An exposed tryptophan, on a loop between a helix and a strand, marks this site on the target, a YCII-related domain-containing protein. The binder is a nanobody, numbered sequentially along its chain rather than by an antibody scheme. All structures and binding effects described here are computed predictions, and none has been measured.

Target sequence: MQYLLSVIDDTPDSGTPEEMVDIDVFNEALQTGGHWVFAGGLGGPDTATVIDGRGAQAVFTDGPFVETKEWLSGFWIIEAPDLDAALKLAAAGSKACNRRVEVRPFL

Starting nanobody: QVQLVETGGGLVQPGGSLRLSCTASGWTVKYSNMNWVRQAPGKGLEWLSGINGQNGNTYYADSVKGRFTISRDNAKNTLYLQMNSLQPDDTAVYFCAKSFFQLIGFSGDEDLYAYWGQGTQVTVSS

A model of the two together, with the target as the first chain:
């Protein structure tokens, strides 16, 4: 079963050298344990564009779809046998990146 | 224990070719951003090439583009550098290095790399 682990950020200049090392160690643990599917970091909300193509012409709006104090800064897609296993992996990921992590199962 | 071991260096005449290998143990090359970096005598580190672990995209410094080819064999957990048309100024110690997640090195800045091999000597001389 696949799960999305979303990294929640509220500080624009976060990422420290220690966090980079800790994230790397966590990523290697996911890979060695057979849990790794894909992962990525994301640009901040200022890099976002919202596209609404439902009408006759597409509408493009710069910025995030809603302005908030928190945003998605990165993610993991993991393979785990169940939600309990996914939550344990997410707890380790949260500690490694020093950020809150939201877990959502794939359909 | 994490290790990177380079092999395949040696003495070659100008215009010749070599294939370097870098075998990883204790971790998996398939998911890692891997790089080749060299240090010529009396010079700093020069980034040569990188491969993105997740999508397989390859990158080259202008100094080696068209002559060098980075590749990997995920079944053997091994990174390669095929070097063609070698010239005397390609003489250097060649290292493989793993960059931190989401980074290709693109430079000789040692702080960009998590793991290094011990290096293999390449000498291009007539």
């Amino acid at each position: 079963m696949q799960y999305l682990l979303s990294v929640i950020d509220d500080t624009p200049d976060s990422g420290t050298p220690e966090e980079m090392v800790d994230i790397d160690v966590f990523n290697e643990a996911l890979q060695t344990g057979g849990h790794w599917v894909f992962a990525g970091g994301l640009g901040g909300p200022d890099t976002a564009t919202v596209i609404d193509g439902r009408g006759a012409q597409a509408v493009f709006t710069d910025g995030p779809f809603v302005e908030t104090k928190e945003w998605l800064s990165g993610f993991w897609i993991i393979e785990a046998p169940d939600l309990d296993a996914a939550l344990k992996l997410a707890a380790a990921g949260s500690k490694a990146c020093n950020r809150r992590v939201e877990v959502r199962p794939f359909l | 224990q994490v290790q990177l071991v380079e092999t395949g260096g040696g003495l070659v005449q100008p215009g010749g070719s070599l294939r370097l290998s870098c075998t990883a143990s204790g971790w998996t090359v398939k998911y890692s951003n891997m790089n080749w970096v060299r240090q010529a005598p009396g010079k700093g580190l020069e980034w040569l090439s990188g491969i993105n672990g997740q999508n397989g995209n390859t990158y080259y410094a202008d100094s080696v583009k068209g002559r060098f080819t980075i590749s990997r064999d995920n079944a053997k957990n091994t990174l390669y550098l095929q070097m063609n048309s070698l010239q005397p100024d390609d003489t250097a110690v060649y290292f493989c290095a793993k960059s931190f997640f989401q980074l290709i090195g693109f430079s000789g800045d040692e702080d960009l790399y998590a793991y290094w091999g011990q290096g293999t000597q390449v000498t291009v001389s007539s």

The starting nanobody is the first working design. In its CDR3, K98 forms salt bridges with target D24 and E28, while F100, F101 and L103 supply nonpolar contacts. Y31 in CDR1 rests against the target tryptophan, W36, and Q54 in CDR2 reaches the adjoining strand.

The first variant combines Q54L, K98L and F101A, and per the model, binding moves downward relative to the working design. The mutations remove the amide that hydrogen-bonds to the backbone of target A39, the charge that pairs with D24 and E28, and the ring that covers W36, A39 and G40. No reliable pose emerges, and the three losses cannot be weighed separately.

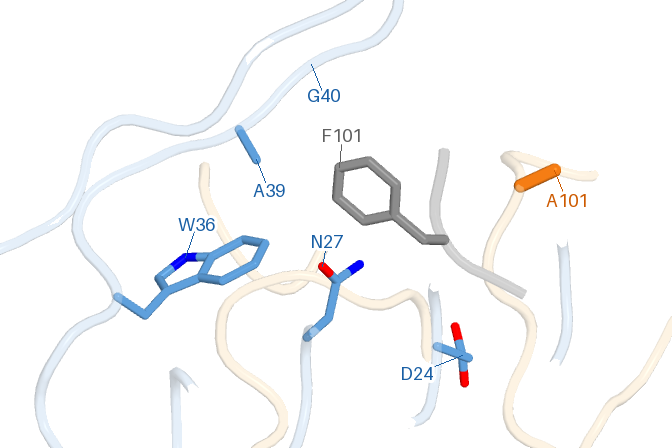
F101A is overlaid on the earlier pose near target D24, N27, W36, A39 and G40, with the old side chain gray, the new one orange and target residues blue. The close-ups each come from a single predicted structure, whose polar contacts are dashed; the description keeps to bonds found in a majority of the models.

L103Y, placed in CDR3 of the working design, seems inconsequential for predicted binding. Leucine and tyrosine both lie against target M20, so the larger ring apparently adds little in this pose. Leucine stays.

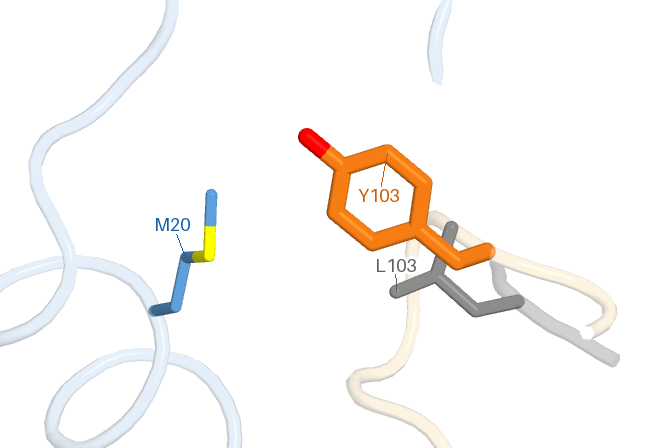
L103Y is shown beside target M20.

For Y31L, K98Y and F101I together, the predicted binding outlook is negative. Aliphatic side chains replace both aromatic rings that meet target W36, and tyrosine cannot reproduce the lysine's salt bridges. Either change could matter, but the variant cannot be placed with confidence and is set aside.

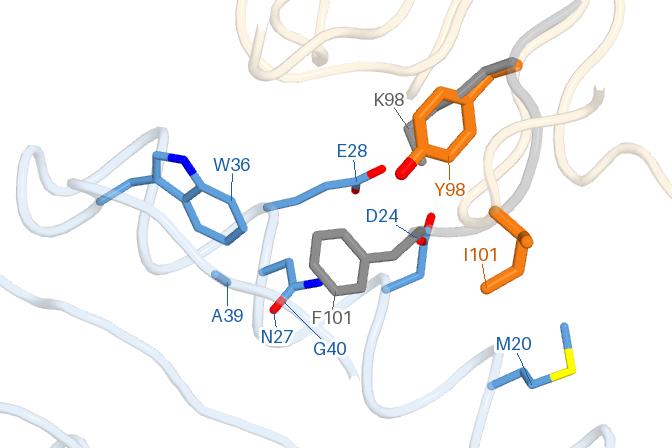
F101I and K98Y are overlaid on the earlier pose near target D24, E28, W36 and neighboring residues.

Modelled binding after Y31V and Y115F moves downward. Valine has less reach than the tyrosine lying against target Q31 and W36, and phenylalanine at CDR3 position 115 lacks the hydroxyl for a side-chain hydrogen bond to target E28. With the new pose uncertain, both explanations remain inferences.

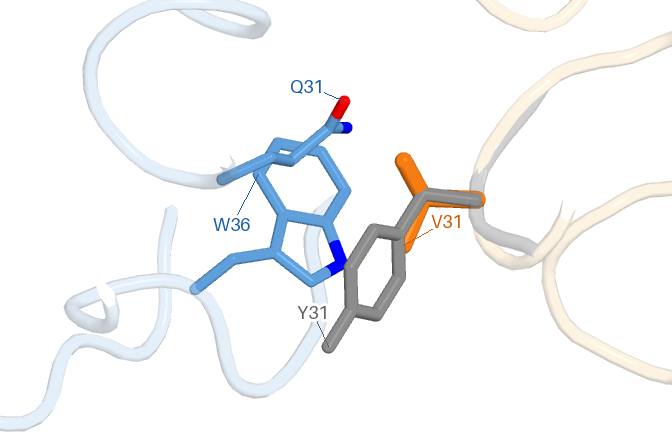
Y31V is overlaid on the earlier pose beside target Q31 and W36.

The CDR3 pair F100K and Q102L appears unfavorable to predicted binding. In the working design, F100 contacts target M20, V21 and D24, and Q102 sits against target G40. Lysine may suit the nonpolar part of that helix poorly despite the nearby aspartate, although there is no dependable pose and neither mutation is tested alone.

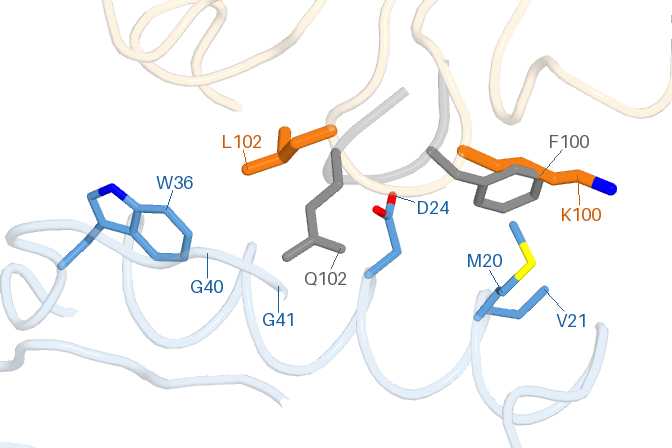
Q102L and F100K are overlaid on the earlier pose near target M20, V21, D24 and G40.

For L112R in CDR3, the predicted outlook is strongly positive. The leucine has no steady target contact, whereas the arginine lies against target M20, and the pose shifts. Binder Q102 gains a backbone-to-backbone hydrogen bond with target G41, and binder L103 gains contacts with target V7 and I23, while binder Y115 stops packing against target E28. The arginine forms no salt bridge, so the benefit plausibly comes from its long side chain and the reseating of the loop. This variant becomes the working design.

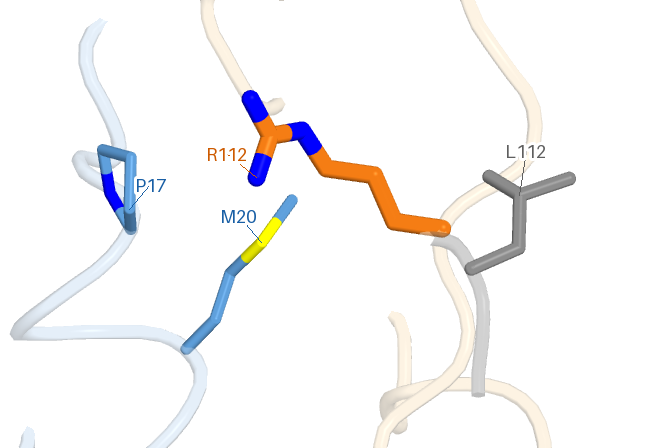
L112R is shown with target P17 and M20.

After A114S in CDR3, computed binding moves neither up nor down. Alanine only grazes target D24, and serine adds a hydrogen bond to it. Such a bond may merely repay the cost of taking both groups out of water. The mutation is not kept here.

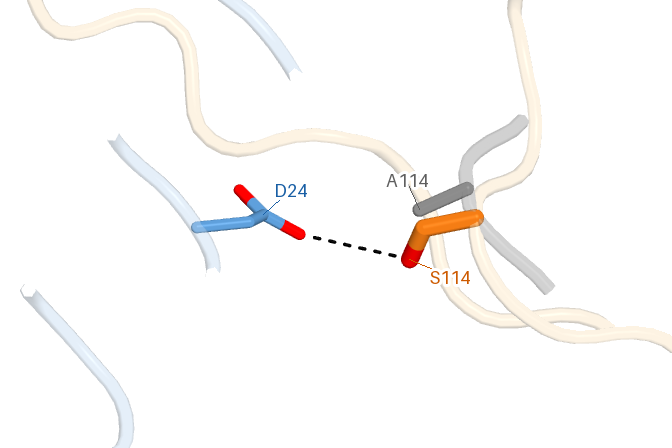
A114S is shown beside target D24.

Together, L103M and G105D seem highly unfavorable to predicted binding. Binder L103 now nestles among target V7, I23 and W76, and the backbone of binder G105 hydrogen-bonds to those of target S14 and G15. Methionine may fit the nonpolar cluster less well, or aspartate may disturb the backbone pairing, but the variant yields no trustworthy pose to distinguish these possibilities.

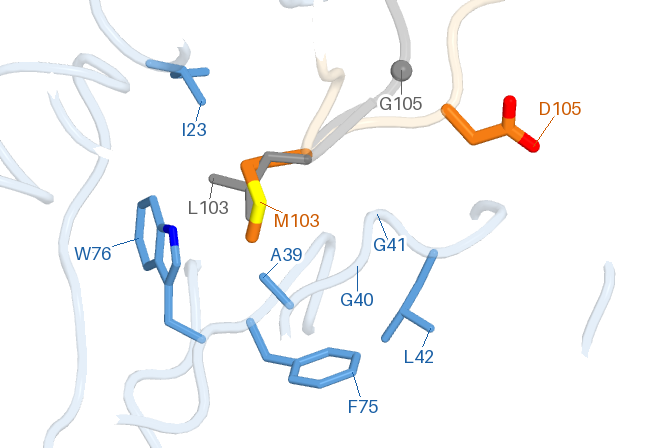
L103M and G105D are shown with target residues including I23, G41, F75 and W76.

The modelled outlook for Y31K with F100L is strongly negative. Two aromatic rings are removed, one from target Q31 and W36 and the other from target M20 and V21. Broad, flat side chains may be preferred on both surfaces, though the pose is unresolved and the loss cannot be assigned to either position.

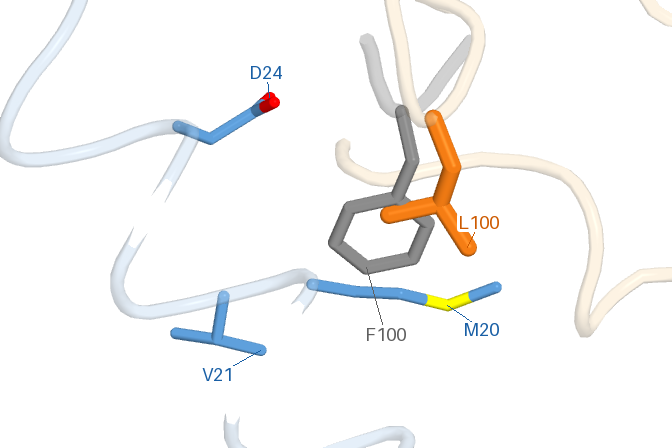
F100L is overlaid on the earlier pose near target M20, V21 and D24.

Per the model, binding after F101I and F106T in CDR3 moves downward. Isoleucine still touches target W36 but loses the phenylalanine's contacts with A39 and G40 and its backbone hydrogen bond to D24. Threonine retains the contacts with target G15 and M20. Nearby, binder L103 trades target V7 for A39 and G40, and binder Q102 gains target M20. The contacts point toward position 101, without isolating it.

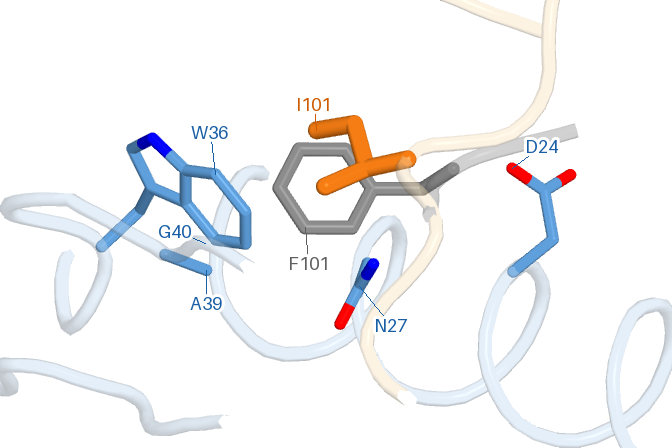
F101I is shown with target D24, N27, W36, A39 and G40.

It seems that Q102R and G105Y, placed in the working design, are favorable to predicted binding. Arginine preserves the backbone hydrogen bond to target G41. Tyrosine keeps the backbone bond to target G15 and exchanges the one to S14 for packing against that residue. Binder S107 gains hydrogen bonds to target S14 and binder F106 reaches target I23, while binder I104 loses contact with target G15. The added contacts may outweigh the losses, and both mutations are carried forward.

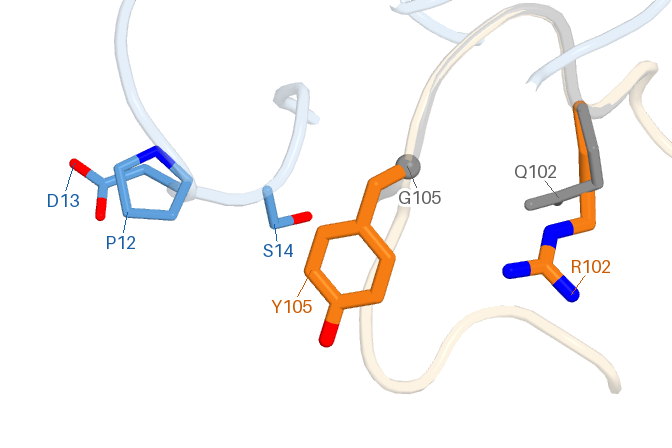
G105Y and Q102R are shown with target P12, D13 and S14.

For V29F, Y105G and A114S, the computed outlook is positive. Position 29 in CDR1 has no steady target contact before or after, the restored glycine keeps the backbone bond to target G15, and position 114 only brushes target D24. Elsewhere, binder T28 gains hydrogen bonds to target E28 and contact with target Q31. In exchange, binder K98 loses its salt bridge to E28, F106 its contact with target I23, and S107 its backbone bond to target S14. F29 may help position its neighbor T28, but no variant tests it alone. All three mutations enter the working design.

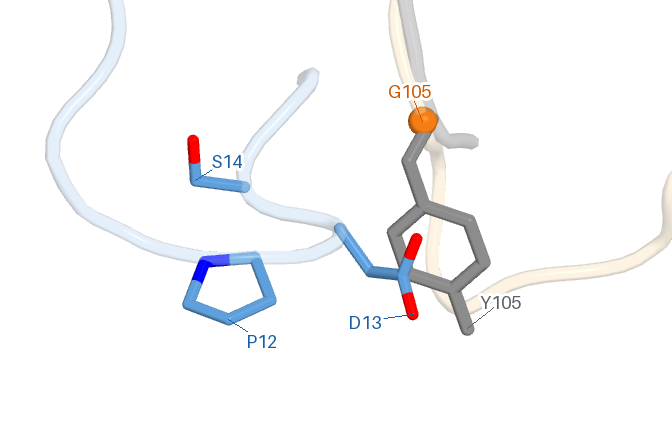
Y105G is shown with target P12, D13 and S14.

Predicted binding after Q54F moves sharply downward. The CDR2 glutamine hydrogen-bonds to target W36 and the backbone of A39 while resting against F38. Phenylalanine keeps only the F38 contact. As this is a single mutation, it suggests that the edge of the target strand needs a polar partner, for which extra nonpolar surface is no substitute.

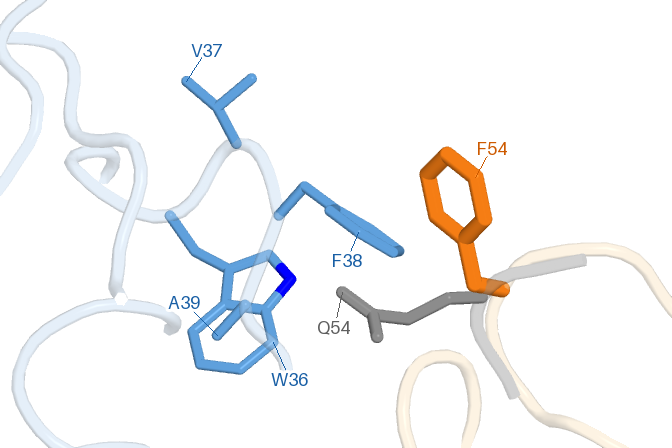
Q54F is shown with target W36, V37, F38 and A39.

S99Q in CDR3 appears inconsequential for modelled binding. Both side chains make only marginal contact with target D24, and the accompanying loss of contact between binder F106 and target T16 has no evident cost. Serine is retained.

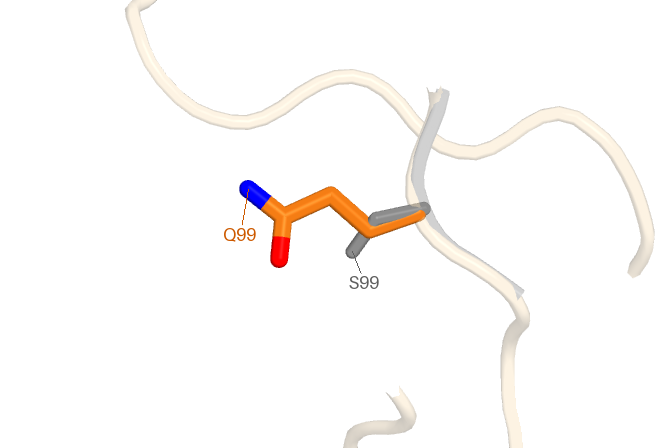
S99Q is shown with no target residue close enough to be drawn.

The predicted outlook for F106M is neutral. Methionine covers the same target residues as phenylalanine, namely G15, T16, P17 and M20, which suggests that a flexible nonpolar chain serves this patch as well as a ring. The working design keeps phenylalanine.

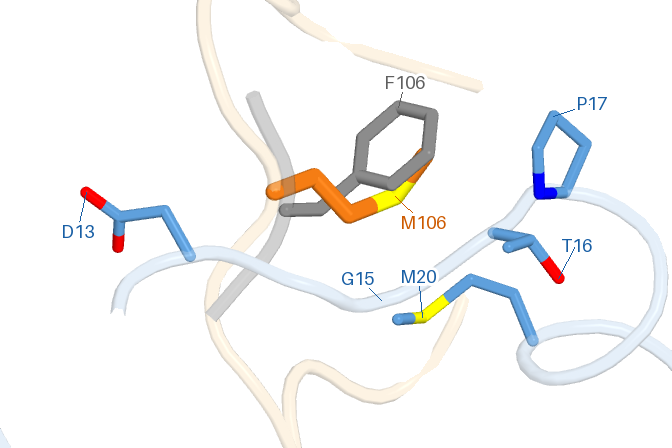
F106M is shown with target D13, G15, T16, P17 and M20.

Per the model, binding after Y31R moves downward. Arginine still lies against target Q31 and W36, so the contacts alone do not explain the decline. The rigid tyrosine ring may match this surface better than a flexible, charged chain, and tyrosine stays.

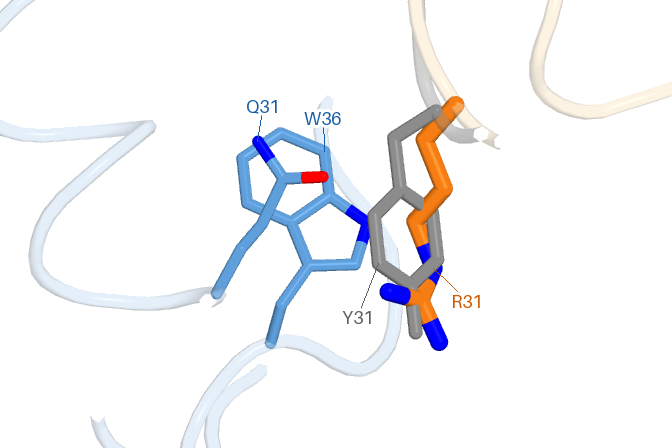
Y31R is shown beside target Q31 and W36.

The best design overall carries V29F, Q102R, L112R and A114S, with glycine restored at position 105. Its interface is modelled with confidence, and its predicted binding is far better than that of the start.

Final nanobody: QVQLVETGGGLVQPGGSLRLSCTASGWTFKYSNMNWVRQAPGKGLEWLSGINGQNGNTYYADSVKGRFTISRDNAKNTLYLQMNSLQPDDTAVYFCAKSFFRLIGFSGDEDRYSYWGQGTQVTVSS

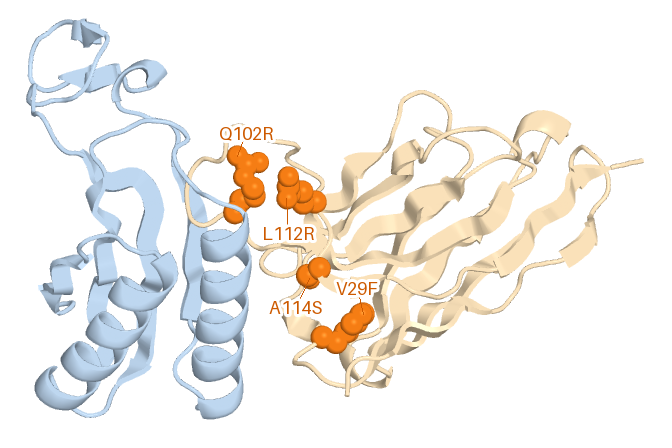
The final complex is shown with the target pale blue, the binder pale orange and the side chains that differ from the start as orange spheres.

Against this target, the predictions favor a binder that pairs nonpolar packing with a few well-placed hydrogen bonds. Aromatic rings at binder positions 31 and 101 meet target W36, F100 covers target M20 and V21, and leucine at 103 fits among target V7, I23 and W76. Glutamine at 54 supplies polar contacts to target W36 and A39, and lysine at 98 pairs with target D24. Arginine at 112, against target M20, gives the clearest predicted gain from a single mutation. Binder T28 adds hydrogen bonds to target E28, and binder I104 packs against target G15, I23 and R99.

The CDR3 backbone at 102, 105 and 107 bonds to target G41, G15 and D13, respectively, and there is some side-chain latitude along this loop: glutamine or arginine at 102, glycine or tyrosine at 105, and phenylalanine or methionine at 106. The predictions disfavor phenylalanine at 54 and arginine at 31. They also disfavor L103M with G105D, and every tested combination that removes a ring from 31, 100 or 101, although those variants do not reveal the cost of each mutation alone.